Designing a minibinder for the ATP synthase epsilon chain

A binder that covers a protein surface must make up for the water it strips from polar groups while fitting against the nonpolar ones. This site on the ATP synthase epsilon chain from the Parcubacteria group poses both problems, with strands and loops bearing a mixture of charged and hydrophobic side chains. All structures and binding effects described here are predicted by computation, not measured in a laboratory.

Target sequence: MNQELTFELITPDGPQFSGQAYEVMIPTPLGQIAVLPNHRPLITIISPGVISIRRHAEDSDEQLEDLASAGGVAEISGHRVRALTDSAEHAENINELKAKEALAKAQELRATAADQVSLADVTALIELNLARLKVAELKRRRHVR

Starting 78-residue binder: MVVTVKIYSKKLGKYLTETEIDENKSNFIALKGDYTYIINFKSPDEIAVKVEDKDDNEVEEVTEKVEDGKTYTITVEQ

Co-folded model of the target and the binder:
């Protein structure tokens, strides 16, 4: 019985993650999706948020690897998940202070925006930086345990 | 209300996934084989695990009364 997936996360700068996993959890407009091995082919939108990876079936939530993602598209087939995102950052690479600053700037821009900016683009920035802050929070919570 | 749910599949003879679900947040969806397993709250004190086949037909639903902070194992046939 095959108990693993290959997960790839790809951005315009190339592959940012590649590895084996039992479970990949992806935020989507329909809710959080957990992809397990042997699922039929599926393509879904990735919402901005946290992508989480369980390397082994027996791993606890404290052993999950988390990435903050700008959203994109996930291709799911059999034993492979490919996430195509505009940007993504592993928890180890997140600068929490910069994420707080970027969030505040994006919120200010949304509050003062008129025809000069795309509201959708500003909302995406807010959601990405909220995802970065969530990953930083999860890293503290998982580490403390 | 937050509860922890473990899904056990009789057909596969094993646990599929474990997650915390929060009444105030989005559904949790697990994708395995030809089936989709959807966990949500039906009411403030009741959860459901729905199983859909590859054509999006509901083939099974299991419900459970729940209390905040507790863990539940939901057994599905699929």

Initially, the binder's third strand and its flanking loops run alongside the target, with backbone hydrogen bonds from Asn27, Ile29, Leu31 and Gly33 to target Gln32, Ala34, Leu36, Asn38 and Arg40. The second strand reaches target Tyr22 and Glu23. Mutations always refer to the binder. Each mutant is built from and compared with the parent, the best design so far, which changes only when a mutant beats it.

1. What does N27K+L31K do, placing lysines in strand 3 and the loop before it? Result: Predicted affinity falls sharply. In the parent, Asn27 bonds to the backbone of target Gln32, and Leu31 rests against target Ile33, Val35 and His39. The mutant has no reliable bound structure, but a charge on that largely nonpolar patch is a plausible cause.

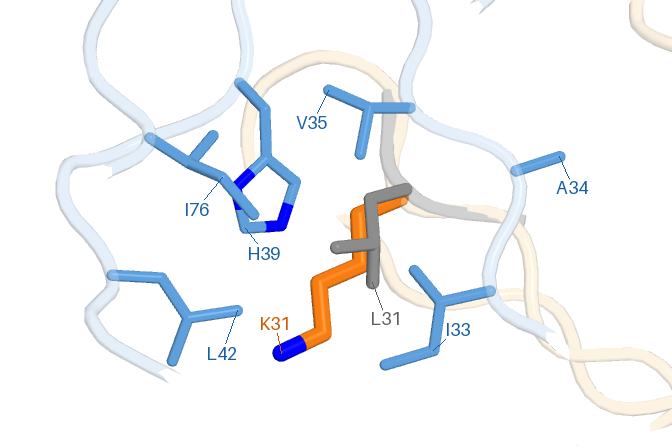
L31K is overlaid on the parent's pose near target Ile33, Val35 and His39, with the old side chain gray, the new one orange and target residues blue. These views use one predicted model apiece and draw its polar contacts as dashes; the discussion ignores those that don't recur across predictions.

2. How does F28S+G33Y fare, changing strand 3 and the loop after it? Result: It scores far below the parent. The parent's Phe28 covers target Gln32 and Ala34, while its Gly33 pairs with the target backbone at Asn38 and Arg40. The mutant cannot be placed with confidence. Serine may give up too much packing surface, or tyrosine may crowd a turn suited to glycine.

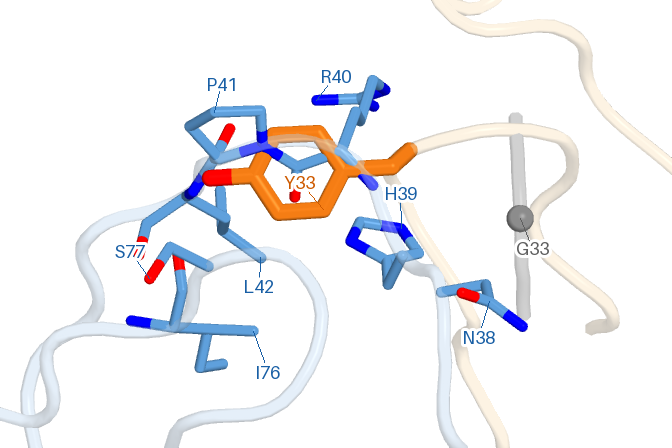
G33Y is overlaid on the parent's pose beside target Asn38, His39 and Arg40.

3. What follows from N27K+L31D+F41W+G69K, spread over strands 3 and 4 and two loops? Result: The mutant underperforms in silico. Its docking is uncertain. Binder Phe41 and Gly69 have no lasting target contact in the parent, so suspicion falls on the other two mutations, especially the exchange of a packed leucine for a carboxylate that prefers water.

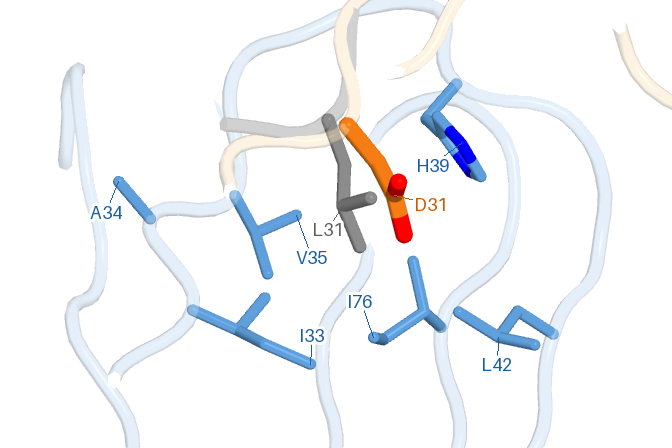
L31D is superimposed on the parent's pose near target Ile33, Val35 and His39.

4. Does K14M+S26L+N27P+F28Y, spanning strand 2 to strand 3, shift the prediction? Result: Predicted affinity is about unchanged, and the parent stays. Binder Leu26 sits more closely against target Gly31, and Tyr28 keeps the ring's packing while adding a hydrogen bond to target Glu23. Binder Pro27 preserves the backbone bond to target Gln32, and position 14 grazes target Tyr22 instead of Gln3. The added contacts bring no evident net gain.

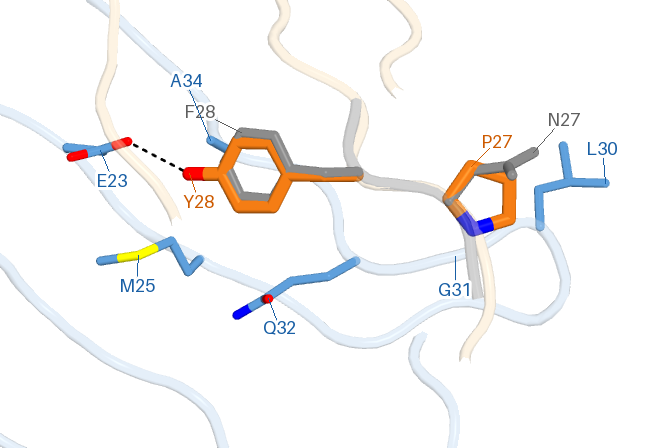
F28Y and N27P appear with target Glu23, Gly31, Gln32 and Ala34.

5. What is the effect of N27R+L31D+E52Y+K70D, in strands 3 and 5 and two loops? Result: The combination is predicted to destabilize the complex. No dependable binding arrangement emerges. Binder Glu52 and Lys70 do not steadily engage the target in the parent, so the likelier culprits are again the charges introduced at positions 27 and 31.

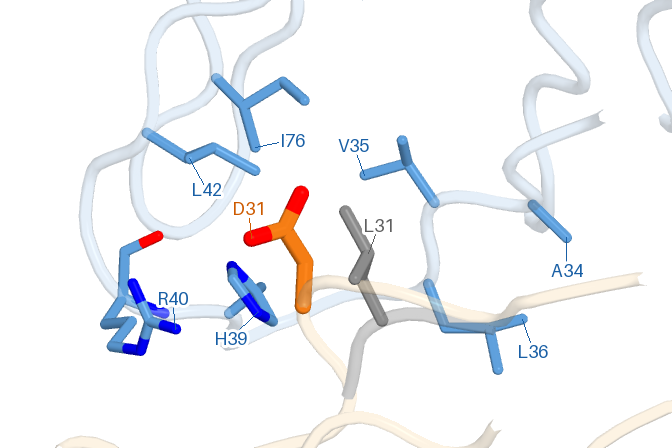
L31D is laid onto the parent's pose beside target Val35, His39 and Leu42.

6. How does K14M+T19H, confined to strand 2, compare? Result: It outperforms the parent in silico and replaces it. Binder Met14 packs against target Gln3, which lysine only brushes. Where threonine has no stable contact, His19 hydrogen-bonds to target Glu23 and lies against both it and target Met25. A ring offering polar atoms and a flat face plausibly suits this mixed surface. Together, the gains appear to outweigh a lost salt bridge between binder Asp56 and target Arg40.

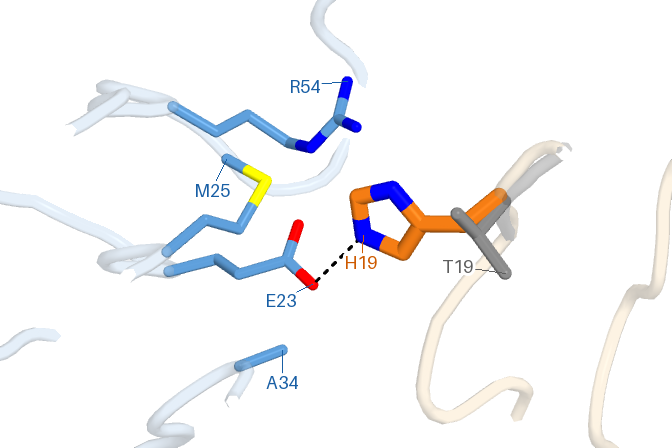
T19H is shown with target Glu23, Met25, Ala34 and Arg54.

7. What happens with F28R+L31K, both in strand 3? Result: Predicted affinity falls steeply. Flexible cations replace the ring lying on target Gln32 and Ala34 and the leucine lying on target Val35 and His39. No trustworthy complex is found, consistent with a need for nonpolar packing along this strand.

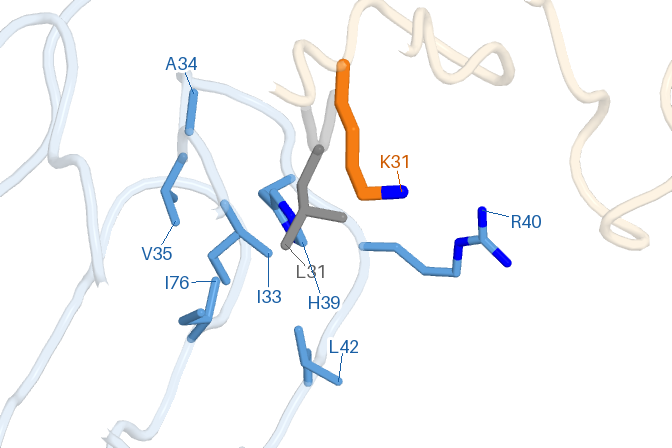
L31K appears among target Ile33, Val35, His39 and Leu42.

8. Where does the strand 2 pair Y15Q+L16M land? Result: It scores level with the parent and is not kept. Binder position 15 still skims target Tyr22, and position 16 retains its backbone hydrogen bond to that residue. Methionine also reaches target Leu36, without apparent benefit.

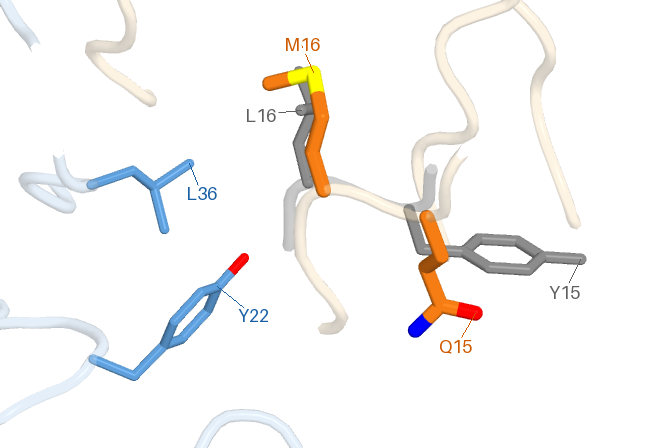
L16M and Y15Q are drawn with target Tyr22 and Leu36.

9. What comes of L16K+F28L+A30P+D34E, in strands 2 and 3 and the following loop? Result: The mutant underperforms badly in silico. Its position on the target is unresolved. In the parent, Ala30 and Asp34 make only glancing contacts, Leu16 bonds to target Tyr22, and Phe28 supplies aromatic packing. Proline lacks a backbone NH and could distort the middle of the pairing strand, although the other mutations may share the blame.

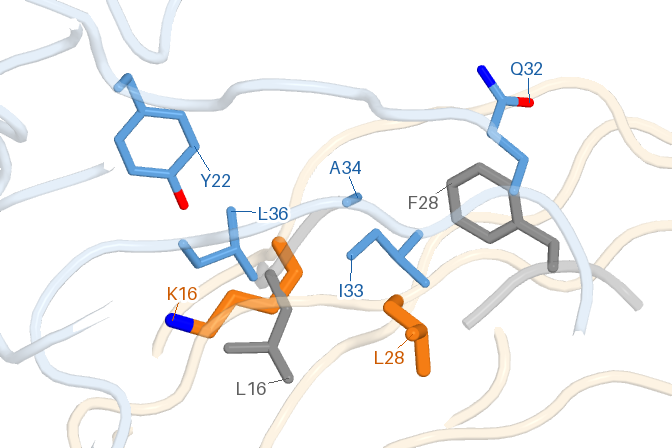
F28L and L16K are overlaid on the parent's pose near target Tyr22, Gln32, Ala34 and Leu36.

10. How does S26K+N27I+L31M+D34A perform, in and around strand 3? Result: It scores far below the parent. Binder Met31 leans on target Leu42 instead of Val35 and His39, and the backbone bonds from binder positions 27 and 31 to target Gln32 and Leu36 disappear. Binder Lys26 and Ala34 offer little or no contact, while Ile29, Lys32 and Lys54 lose packing on target Leu30, Leu36 and Arg40, respectively. The whole strand seems to sit less snugly.

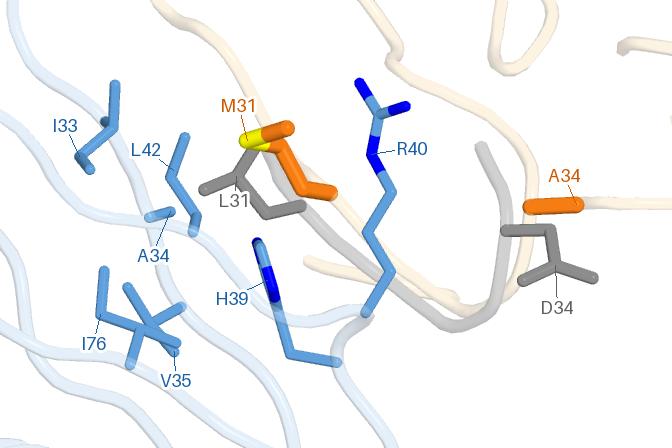
L31M and D34A appear with target Val35, His39, Arg40 and Leu42.

11. What does L31D+N40Y, in strands 3 and 4, produce? Result: The pair is predicted to destabilize the complex severely. No convincing bound model remains. Since binder Asn40 has no persistent target contact in the parent, replacing the leucine on target Val35 and His39 with a charge is the more probable cause.

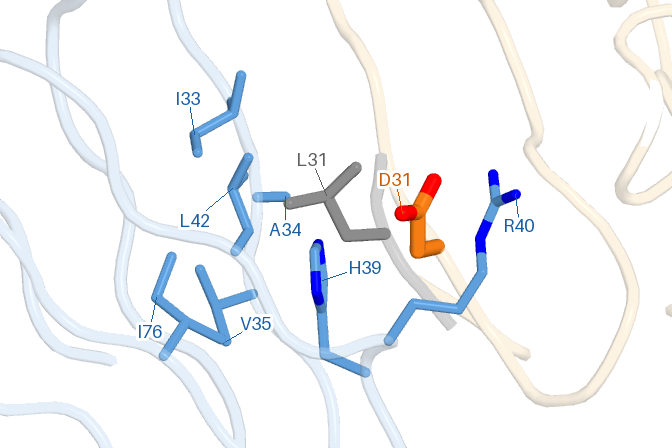
L31D is shown near target Ile33, Val35, His39 and Leu42.

12. How does the design respond to Y15L+E18R in strand 2? Result: Predicted affinity rises, and both mutations carry forward. Binder Leu15, like tyrosine before it, hardly meets target Tyr22. Binder Glu18 only grazes target Arg54 and Asp61, whereas Arg18 makes a backbone hydrogen bond to that arginine despite their neighboring positive charges. Nearby acidic target residues may offset the repulsion, though neither mutation is tested alone.

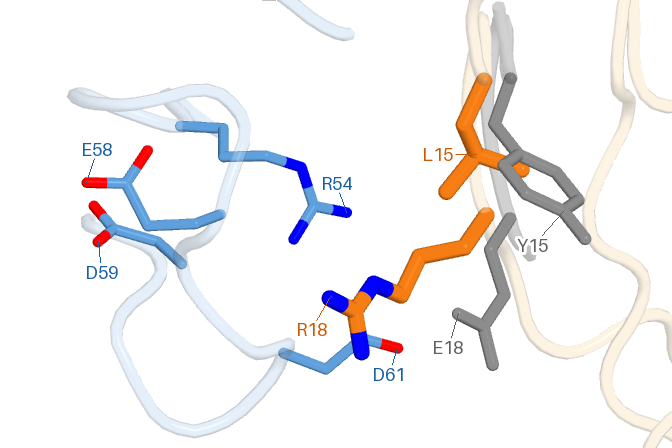
E18R and Y15L are drawn with target Arg54, Glu58, Asp59 and Asp61.

13. What about I29T+D34E, in strand 3 and the next loop? Result: This mutant scores below the parent. Binder Thr29 keeps its backbone bonds and its contact with target Ile33 but loses target Leu30, and binder His19 loses its hydrogen bond to target Glu23. Binder Glu34 gains packing on target Arg40. Threonine may be too small and polar to span both hydrophobic partners.

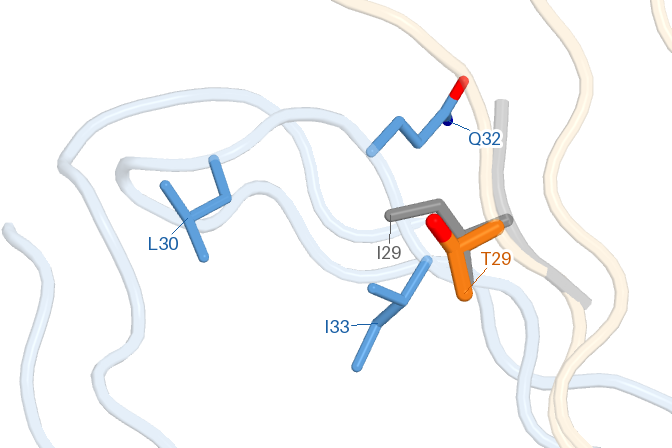
I29T appears beside target Leu30, Gln32 and Ile33.

14. What does I7L+S26K+N27P+E58L do, altering strand 1 and two loops? Result: It is predicted to stabilize the complex and becomes the parent. Where serine makes only faint contact, binder Lys26 hydrogen-bonds to the backbone of target Pro29 and rests on target Gly31. Binder Pro27 keeps the bond to target Gln32 and may stiffen the loop. Elsewhere, binder Arg18 gains a bond to the backbone of target Asp59, and Phe28 reaches target Met25. Binder positions 7 and 58 remain without steady contacts. The loop pair is the likeliest contributor, but each member also appears in an earlier mutant that brings no gain.

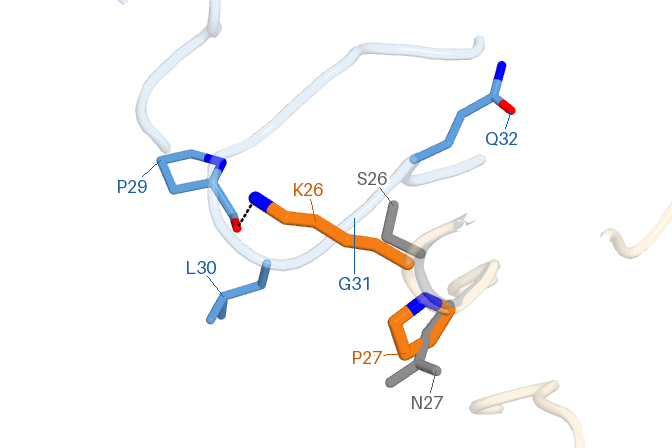
N27P and S26K are shown with target Pro29, Leu30, Gly31 and Gln32.

15. How does L15F+R18N+K26R+F28W fare, running from strand 2 to strand 3? Result: It underperforms by a wide margin in silico. Binder Phe15 and Arg26 reproduce their predecessors' contacts, and Trp28 adds one with target Ile33. Binder Asn18, however, loses the bonds to target Arg54, Ala57 and Asp59. Its shorter reach is a reasonable explanation, though tryptophan's bulk could also carry a cost.

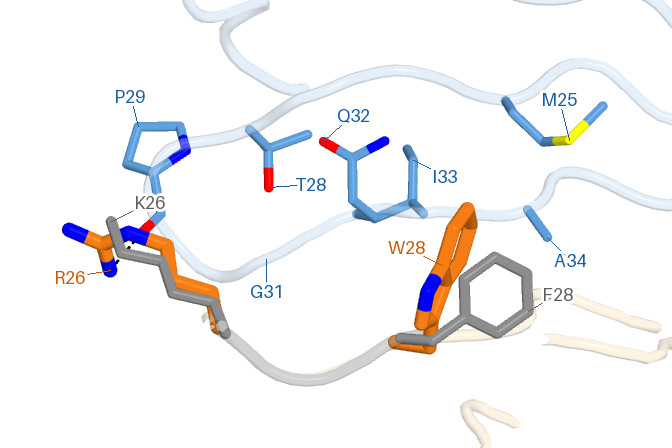
F28W and K26R appear with target Met25, Pro29, Gly31, Gln32 and Ile33.

16. What is the outcome of R18H+P27V, in strand 2 and the loop beyond? Result: Predicted affinity falls. Binder His18 engages target Arg54 closely and still bonds to target Asp59, but misses target Ala57. Binder Val27 retains the backbone bond to target Gln32, yet binder Phe28 and Ile29 lose contact with target Met25 and Leu30. Either reduced reach or a looser loop could be responsible.

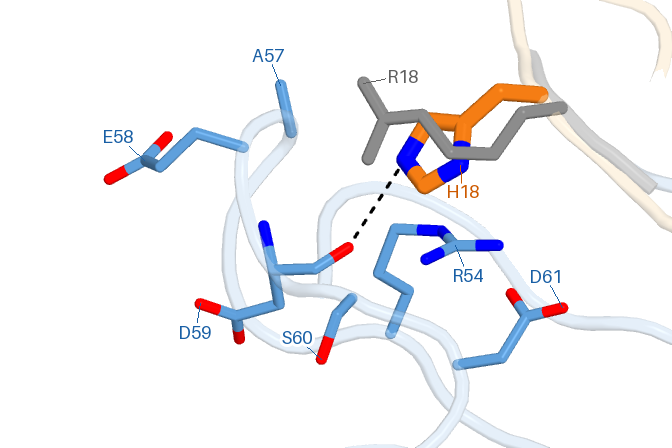
R18H is drawn with target Arg54, Ala57 and Asp59.

17. How does R18N+K54L, in strand 2 and a later loop, compare? Result: It scores far below the parent. Binder Leu54 lies against target Arg40 just as lysine does, while Asn18 gives up arginine's hydrogen bonds and merely brushes target Arg54 and Asp61. A second large drop with asparagine strengthens the inference that binder Arg18 matters.

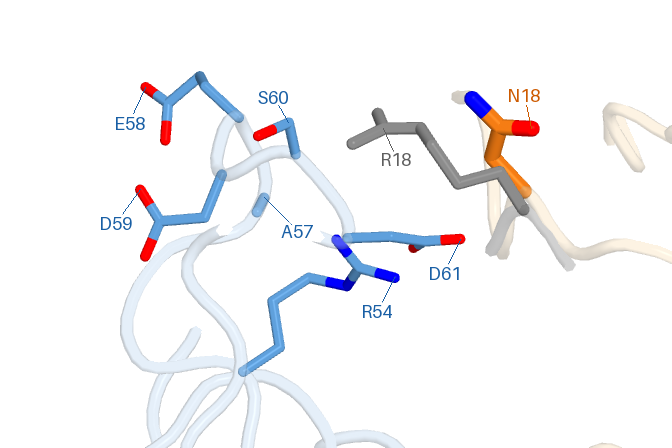
R18N appears near target Arg54, Ala57, Asp59 and Asp61.

The best design overall is mutant 14, which carries I7L+K14M+Y15L+E18R+T19H+S26K+N27P+E58L. It far outperforms the starting binder in silico, and its interface is predicted with confidence.

Final sequence: MVVTVKLYSKKLGMLLTRHEIDENKKPFIALKGDYTYIINFKSPDEIAVKVEDKDDNLVEEVTEKVEDGKTYTITVEQ

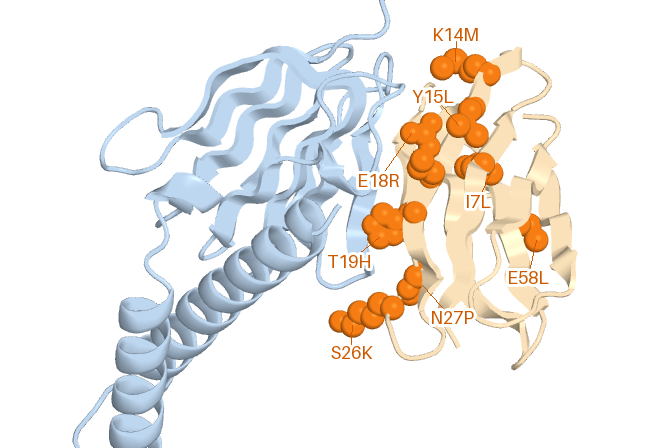
The whole final complex shows the target in pale blue, the binder in pale orange and the side chains that differ from the start as orange spheres.

The predictions favor a binder whose positions 27, 29, 31 and 33 pair with the target backbone from Gln32 to Arg40, supported by nonpolar side chains. Binder Phe28 covers target Met25, Gln32 and Ala34, with tyrosine apparently tolerated; Ile29 spans target Leu30 and Ile33; and Leu31 fits against target Ile33 and His39.

Around this core, the favored binder has a long hydrogen-bond donor, Arg18, reaching the target backbone at Ala57 and Asp59, and Lys26 bonding to target Pro29 alongside a rigid binder Pro27. Its Met14 packs against target Gln3 and Tyr22, and its polar His19 ends up bonded to target Gln32.

The predictions disfavor mutants with a charge or methionine at binder position 31, a nonaromatic residue at 28, threonine at 29, proline at 30, tyrosine at 33 or a shorter side chain at 18. Because every mutant combines several mutations, each of these single-position preferences remains an inference.